The target is a doublecortin domain-containing protein from the octopus Octopus bimaculoides, and the sequence used here may be just one domain of it. The site spans its N-terminal strand, other strand positions, several loops and parts of helices, mixing hydrophobic and charged side chains. The binder is a nanobody, numbered sequentially along its chain rather than by an antibody scheme.

Target sequence: MSLIELSPSEIRYSQDSIKATFQNGTPLSDVIADIISGRKSPNDIPSIDVYLRNGTYYSSDNRRLYVFKEVQRIQPDLKIKVILNRILFVPKLTTRNGGRSIEIRD

Starting nanobody: EVQLQESGGGLVQAGGSLRLSCAASGSIISRYDMGWYRQAPGKQREVVAVIRRSGSTIYVDSVKGRFTISRDNAKNTVYLQMNSLKPEDTAVYYCNVNDWSGIDLGEWGKGTLVTVSS

Co-folded model of the target and the binder:
């Protein structure tokens, strides 16, 4: 494992859909708004895990990745510190858009 | 639901050592990845070290070889041993619990101040 800096745009989703809230009930949209307004820093969100598969980065932390990608629409120079996992076994991904987009359930 | 309390901060001369502790209550930390973060005055919070529930560890490059993160699951406590301290290490240090599944935002402690004088 190593810590590296990536743009959220370099990272693909590993799922086709996510819920609109974190497990504690906090809406994803509230966290996005807090970051854009400056009430919260992107660095106040714990680092996400990233896996390299066939030259492309993927994350299993899809809700946090979504938040970062939405913030990046407003703050296009955003970079985030991520945990790069060096395990090269990558499970088969079945996402429809190669993990480029994600649908919100609920 | 997890409550985190950091301790062990203080004033230390450059080259010195400190050991930070993070006592957790309200949940069992063996289920989670844990981390230490820091925020220097006027700067954004940054990750310092992460320890996986498996025991694997990772460090930011600036602290590799000087800092050691560890956990004692029986005491529900995470530690940060800080050696060869530099003035650049001056910051408020925060403990964090995270859900390795990516479903949660995690929980933060209140922080403990470390001041390293030259």
């Amino acid at each position: 494992m190593s810590l590296i800096e990536l743009s959220p745009s370099e990272i693909r989703y590993s799922q086709d859909s996510i819920k609109a809230t974190f497990q504690n009930g906090t809406p994803l949209s509230d966290v996005i708004a807090d970051i854009i307004s400056g009430r919260k820093s992107p660095n106040d969100i714990p680092s996400i895990d990233v896996y390299l598969r066939n030259g492309t980065y993927y994350s299993s932390d899809n809700r946090r990745l979504y938040v970062f990608k939405e913030v990046q629409r407003i703050q296009p120079d955003l970079k985030i510190k991520v945990i790069l996992n060096r395990i090269l076994f990558v499970p088969k991904l079945t996402t429809r858009n190669g993990g480029r987009s994600i649908e919100i359930r609920d | 639901e997890v409550q985190l309390q950091e301790s062990g901060g203080g004033l230390v001369q450059a080259g010195g050592s400190l050991r930070l502790s993070c006592a957790a209550s309200g949940s069992i930390i063996s289920r989670y990845d844990m981390g230490w973060y820091r925020q220097a005055p006027g700067k954004q919070r940054e990750v310092v070290a992460v320890i996986r529930r498996s025991g694997s560890t990772i460090y930011v490059d600036s602290v590799k070889g000087r800092f050691t993160i560890s956990r004692d699951n029986a005491k529900n406590t995470v530690y940060l041993q800080m050696n060869s301290l530099k003035p650049e290490d001056t910051a408020v240090y925060y403990c964090n619990v995270n859900d390795w599944s990516g479903i949660d935002l995690g929980e933060w402690g209140k922080g403990t101040l470390v001041t390293v004088s030259s």

Nothing here is measured in a lab: every structure is modelled and every effect is called by computation. Each trial makes a replacement in the best design so far, the incumbent, and is compared with it.

In the starting model, the nanobody's CDR2 lies against the target's Met1, Ser2, Leu3, Asp49, Ile83 and Asn85. Its CDR3 reaches the target's Phe22, Gln23, Thr26 and Val31, while its framework meets the stretch from Asn43 to Ser47.

## Trial 1: Ile58 to Ala

Is the variant with Ile58 to Ala, in CDR2, predicted to be a poorer binder than the starting design? No, a better one, and it becomes the incumbent.

Isoleucine rests against the target's Met1, Ser2 and Leu3, whereas alanine reaches only Met1 and Ser2. The binder's Trp108 also loses its hold on the target's Asp44. Lost contacts do not explain a gain, but isoleucine may be a little bulky for a position so close to the target's N-terminus.

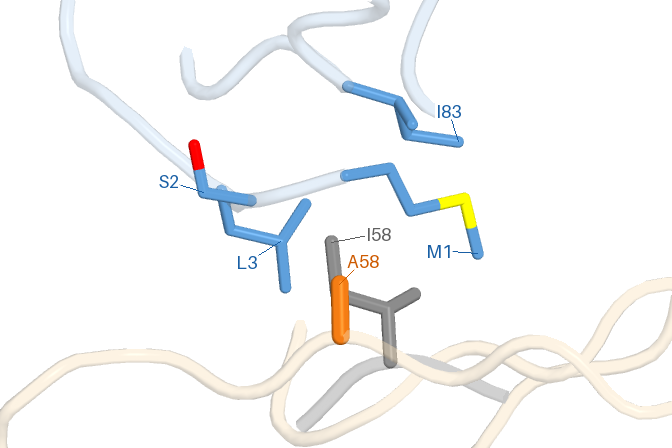
Binder Ile58 to Ala, with the old side chain in gray, the new one in orange and the target's Met1, Ser2, Leu3 and Ile83 in blue. Throughout, dashed lines are the polar contacts of just the one model drawn; a bond that most other predictions lack is treated as absent in the text.

## Trial 2: Tyr59 to Met

Assume Tyr59 to Met is introduced in CDR2. Is binding predicted to drop? No, it is predicted to stay level, and the incumbent stands.

Tyrosine only grazes the target's Leu3, and methionine does the same. With so little contact, the aromatic ring and its hydroxyl appear to contribute little.

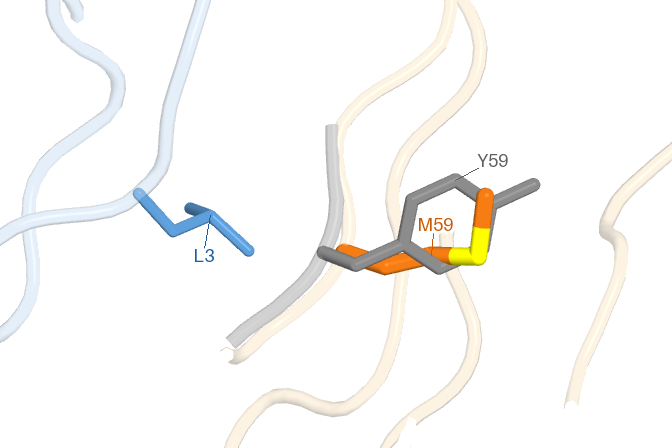
Binder Tyr59 to Met beside the target's Leu3.

## Trial 3: Thr57 to Leu

True or false: the Thr57 to Leu variant and the incumbent are predicted to bind about equally? False; the variant is expected to bind worse and is set aside.

Either side chain at this CDR2 position just brushes the target's Met1, so the larger hydrophobic group finds no new packing. The binder's Trp108 even regains contact with the target's Asp44. The contacts leave the decline unexplained.

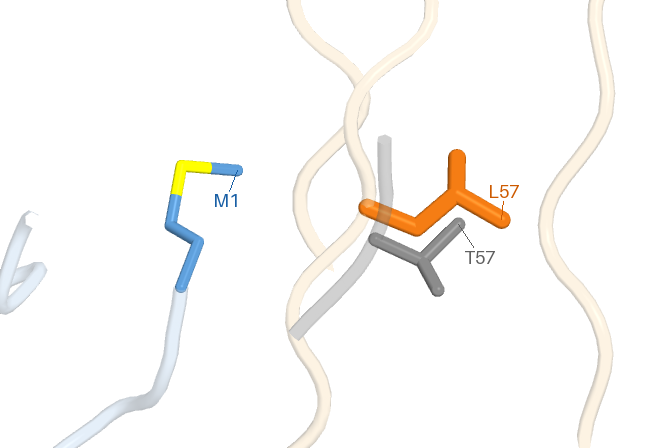
Binder Thr57 to Leu next to the target's Met1.

## Trial 4: Thr57 to Ser

Does Thr57 to Ser make a poorer binder in the model? No, an equivalent one, so the incumbent stays.

Serine, like threonine, hardly meets the target's Met1. The binder's Trp108 recovers both its packing and its hydrogen bond at the target's Asp44, without evident benefit. Taken with the leucine result, this suggests that a small hydroxyl-bearing residue suits position 57.

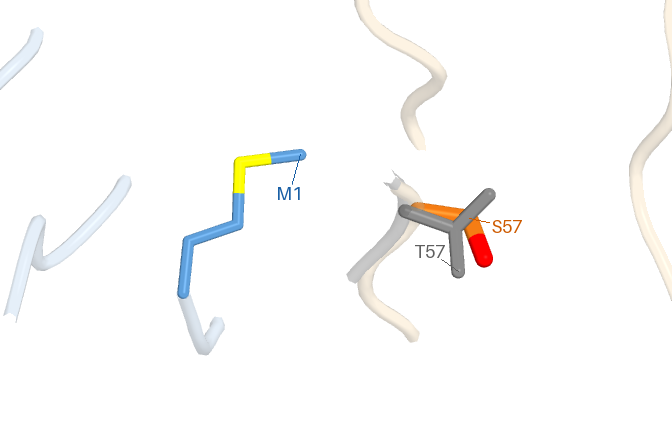
Binder Thr57 to Ser, shown with the target's Met1.

## Trial 5: Arg52 to Leu

Suppose Arg52 to Leu is made in CDR2. Is binding predicted to fall? Yes, sharply, and the replacement is discarded.

Arginine lies against the target's Met1, forms a salt bridge with Asp49 and hydrogen-bonds to Asn85. Leucine can offer neither polar interaction, and the variant cannot be placed reliably on the target. Losing the positive charge is a likely cause, especially as the binder's own Asp33 also sits near the target's Asp49.

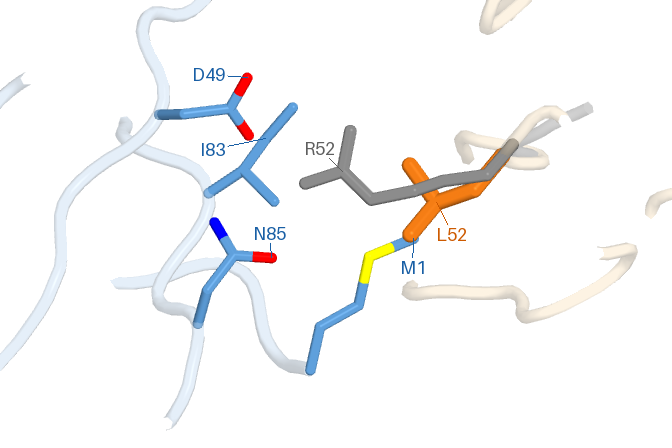
Binder Arg52 to Leu, overlaid on the incumbent's pose, with the target's Met1, Asp49, Ile83 and Asn85.

## Trial 6: Ala58 to Val

Is it true that the Ala58 to Val variant and the incumbent are expected to bind about equally? It is, and alanine is retained.

Valine keeps the contacts with the target's Met1 and Ser2 and adds Leu3, just as isoleucine does. Touching Leu3 therefore seems neither to help nor to harm in itself. The position apparently has room for a small branched side chain, with isoleucine's extra carbon perhaps exceeding the limit.

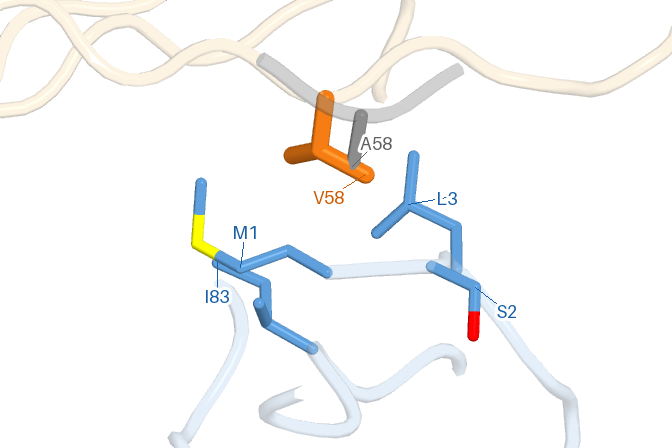
Binder Ala58 to Val among the target's Met1, Ser2, Leu3 and Ile83.

## Trial 7: Leu105 to Val

Is the variant with Leu105 to Val, in CDR3, a poorer predicted binder than the incumbent? Yes, and it is not kept.

Leucine nestles against the target's Phe22 and Thr26, but the shorter valine reaches only Phe22. Hydrogen bonds from the binder's Tyr37 to the target's Ser47, and from its Asp104 to the target's Arg64, disappear. Gains at the target's Asn24 and Asp44 do not compensate. This largely hydrophobic patch seems to need a side chain long enough to fill it.

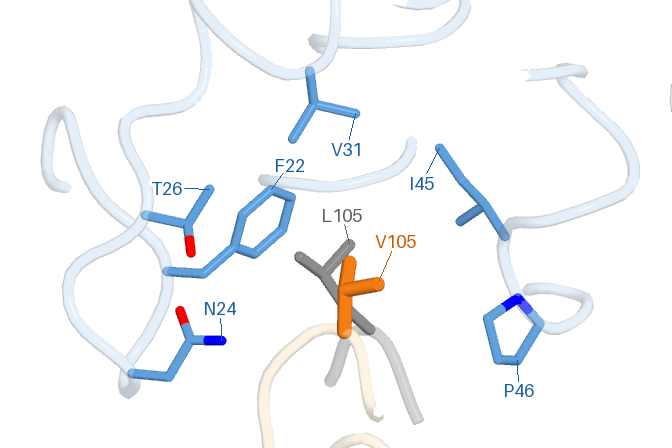
Binder Leu105 to Val near the target's Phe22, Thr26, Val31 and Ile45.

## Trial 8: Leu105 to Asp

With Leu105 to Asp in place, is binding predicted to drop? Yes, it is, so leucine remains.

Aspartate leaves the target's Phe22 and Thr26 and only skims Lys40, Asp44 and Pro46. The same hydrogen bonds are lost as with valine, along with a salt bridge from the binder's Asp104 to the target's Arg63. A carboxylate is costly to bury, and both replacements probably suffer from leaving the patch underfilled.

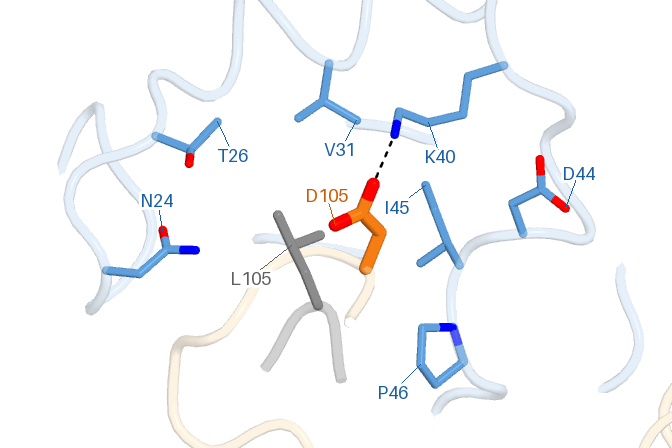
Binder Leu105 to Asp with the target's Thr26, Val31, Lys40, Asp44 and Pro46.

## Trial 9: Tyr59 to Leu

True or false: Tyr59 to Leu leaves predicted binding about where the incumbent has it? True, and the incumbent is unchanged.

Leucine makes the same glancing contact with the target's Leu3 as tyrosine and methionine. The target does not seem to distinguish among these shapes.

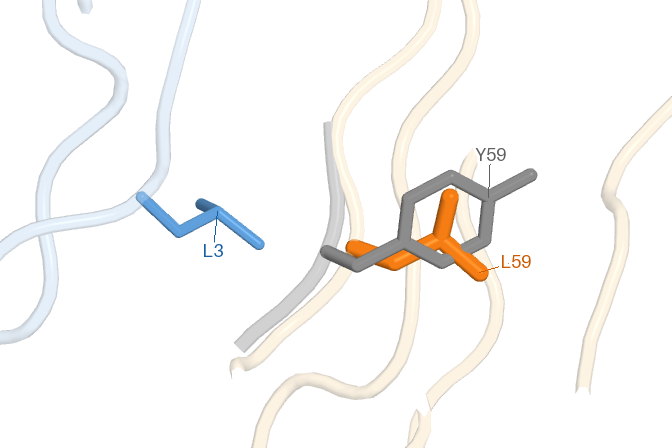
Binder Tyr59 to Leu alongside the target's Leu3.

## Trial 10: Arg52 to Phe

Is the Arg52 to Phe variant expected to be a poorer binder? Yes, far poorer, and it is dropped.

A phenyl ring could in principle lie against the target's Met1, but it cannot pair with Asp49 or replace the hydrogen bond to Asn85. As with leucine, the model finds no dependable docking arrangement. Hydrophobic bulk appears to be no substitute for arginine's long, charged side chain.

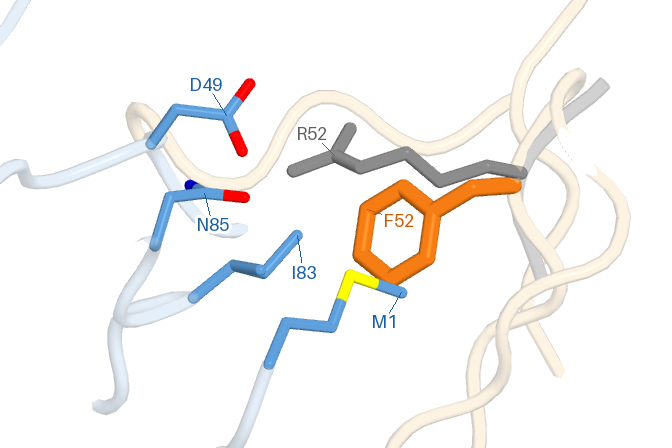
Binder Arg52 to Phe, overlaid on the incumbent's pose, with the target's Met1, Asp49, Ile83 and Asn85.

## Trial 11: Gly106 to Asn

Assume Gly106 to Asn is introduced in CDR3. Is binding predicted to drop? No, it is predicted to rise, and this variant takes over as the incumbent.

Glycine scarcely touches the target's Pro46, while asparagine's amide hydrogen-bonds to the backbone of Asp44. The whole nanobody also shifts. Its Glu46 gains a salt bridge with the target's Lys81, its Tyr59 bonds backbone to backbone with the target's Leu3, and its Lys64 hydrogen-bonds to the target's Ser2.

In exchange, the binder's Tyr37, Arg52 and Asp104 give up their respective contacts with the target's Ser47, Asn85 and Phe22. The benefit may come from the new pose as much as from the asparagine's own bond.

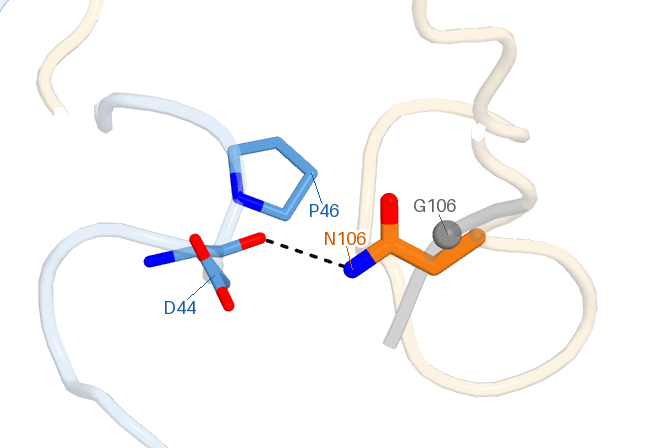
Binder Gly106 to Asn by the target's Asp44 and Pro46, with the earlier binder overlaid on the new pose.

## Trial 12: Ala58 to Gln

Do the Ala58 to Gln variant and the incumbent bind about equally in the prediction? No; the variant is predicted to bind far worse and is rejected.

In the shifted pose, alanine fits against the target's Met1, Ser2 and Leu3. With glutamine, no trustworthy complex emerges. A long, polar side chain plausibly crowds this snug spot, consistent with alanine and valine faring better than isoleucine.

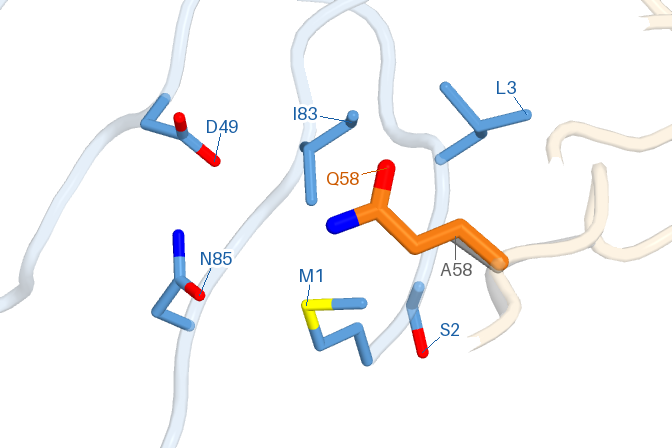
Binder Ala58 to Gln, overlaid on the incumbent's pose, near the target's Met1, Ser2, Leu3 and Ile83.

## Trial 13: Tyr59 to Met

Is Tyr59 to Met, now made in the shifted pose, predicted to give a poorer binder? No, an equivalent one, and tyrosine stays.

The hydrogen bond to the target's Leu3 joins the two backbones, so methionine makes it just as tyrosine does. The binder's Ala58 slips off Leu3 at no apparent cost.

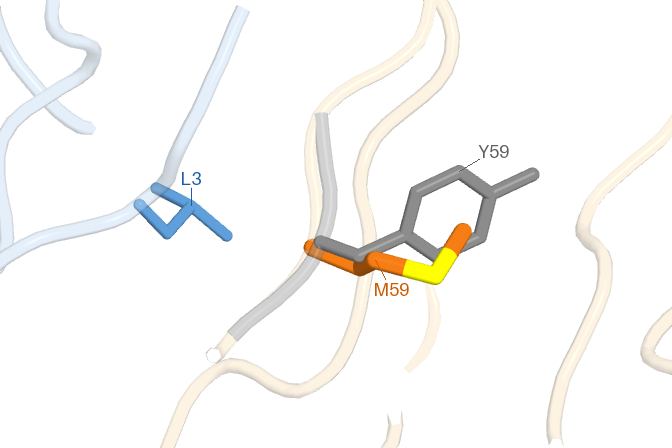
Binder Tyr59 to Met at the target's Leu3.

## Trial 14: Trp100 to Lys

If Trp100 to Lys is made in CDR3, is binding predicted to weaken? No, it is predicted to strengthen, giving a new incumbent.

Both residues hydrogen-bond to the target's Arg64 through their backbone, and the binder's Lys64 loses its bond to the target's Ser2. These contacts do not account for the improvement. A flexible, positive side chain might suit the surroundings, which include the target's Asp49 and Asp61, but no salt bridge from Lys100 is seen.

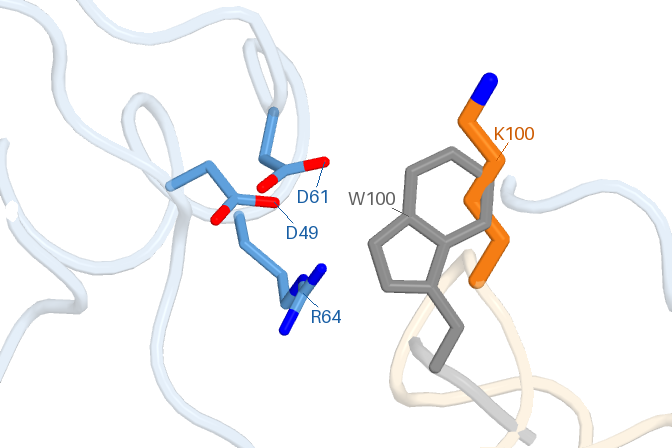
Binder Trp100 to Lys with the target's Asp49, Asp61 and Arg64.

## Trial 15: Tyr59 to Phe

True or false: the Tyr59 to Phe variant and the incumbent have about the same predicted binding? True, so the replacement is not carried forward.

Removing the hydroxyl leaves the backbone bond to the target's Leu3 intact, and the binder's Lys64 settles against the target's Ser2. Every result at position 59 suggests that the side chain matters little.

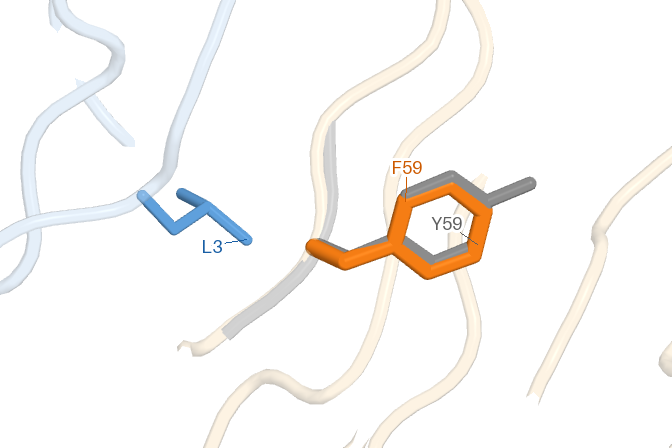
Binder Tyr59 to Phe next to the target's Leu3.

## Trial 16: Ser101 to Ile

Is the variant with Ser101 to Ile, in CDR3, modelled as a poorer binder? No, as an equivalent one, and the incumbent holds.

Serine's backbone hydrogen-bonds to the target's Arg64, whereas isoleucine instead leans on Phe22 and Arg64. The binder's Asp104 also loses a hydrogen bond to the target's Asn24. Added packing and lost polar contacts may roughly cancel.

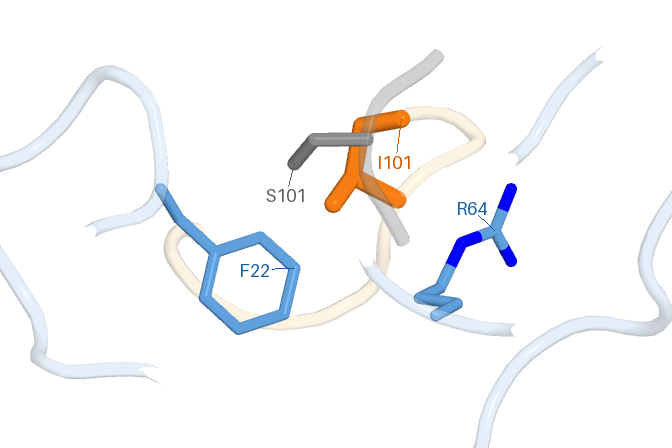
Binder Ser101 to Ile beside the target's Phe22 and Arg64.

## Trial 17: Asp104 to Asn

Suppose Asp104 to Asn is introduced in CDR3. Is binding predicted to drop? No, it is expected to stay level, and aspartate is kept.

Aspartate rests on the target's Gln23 and Asn24 and hydrogen-bonds to both the side chain and backbone of Asn24. Asparagine keeps only the side-chain bond. Elsewhere, the binder's Lys64 regains its bond to the target's Ser2, while its Lys100 nears the like-charged target Arg64. In this pose, the negative charge at 104 appears dispensable.

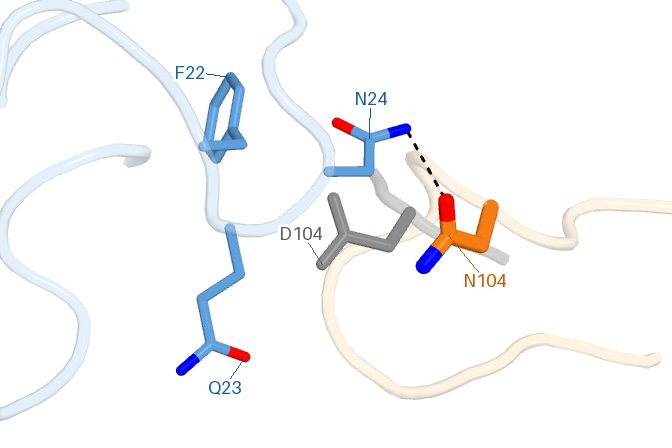
Binder Asp104 to Asn with the target's Phe22, Gln23 and Asn24.

## Trial 18: Ile103 to Thr

Is it true that Ile103 to Thr, in CDR3, leaves predicted binding about equal to the incumbent's? No; the variant is predicted to bind far worse and is not adopted.

In the incumbent, Ile103 sits against the target's Phe22, Thr26, Val31 and Ile45, the patch that the binder's Leu105 occupied at the start. Threonine, smaller and polar, abandons it and merely brushes Gln23. The binder's Asp104 loses contacts with the target's Asn24 while gaining a bond to the Gln23 backbone, and the distant bond between binder Tyr59 and target Leu3 breaks. Ile103 thus appears to anchor the whole pose.

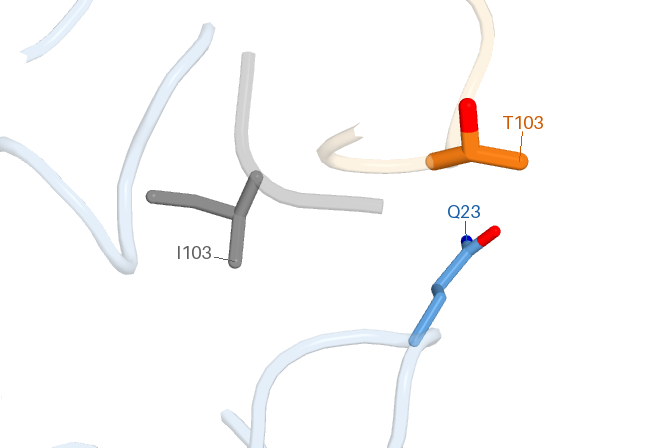
Binder Ile103 to Thr near the target's Gln23, with the incumbent overlaid on the variant's pose.

## The resulting design

The best design overall comes from trial 14 and carries Ile58 to Ala, Gly106 to Asn and Trp100 to Lys. It is predicted to bind far better than the starting nanobody, with a confidently modelled interface.

Final nanobody: EVQLQESGGGLVQAGGSLRLSCAASGSIISRYDMGWYRQAPGKQREVVAVIRRSGSTAYVDSVKGRFTISRDNAKNTVYLQMNSLKPEDTAVYYCNVNDKSGIDLNEWGKGTLVTVSS

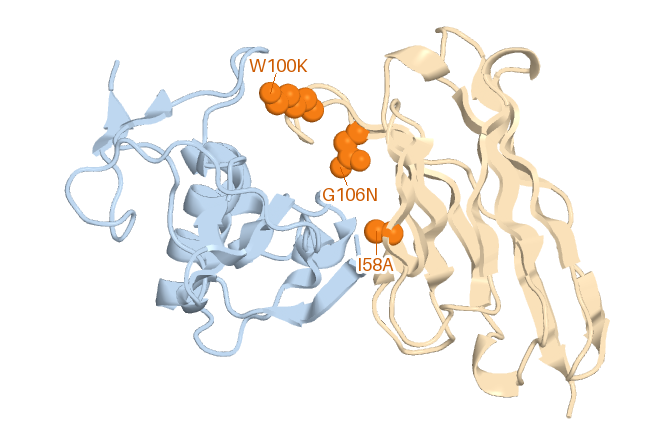
The whole final complex, with the target in pale blue, the binder in pale orange and the side chains that differ from the start as orange spheres.

## What this target wants

The predictions favor a substantial aliphatic side chain in the target's patch around Phe22, Thr26 and Val31, supplied by the binder's Leu105 at first and Ile103 finally. They also favor arginine at binder position 52, paired with the target's Asp49, and a small nonpolar residue at 58, alanine or valine, against the target's N-terminus. Asparagine is preferred to glycine at binder position 106, where it bonds to the backbone of the target's Asp44, and lysine to tryptophan at 100, for reasons that remain unclear.

The framework adds a salt bridge from the binder's Arg45 to the target's Asp44 and packing around the target's Leu3, though no trial tests these framework residues. Binder positions 59, 101 and 104 tolerate the replacements tried. The predictions argue against shrinking or polarizing the hydrophobic anchor, putting a hydrophobic residue at 52, placing a long polar one at 58, or using leucine at 57.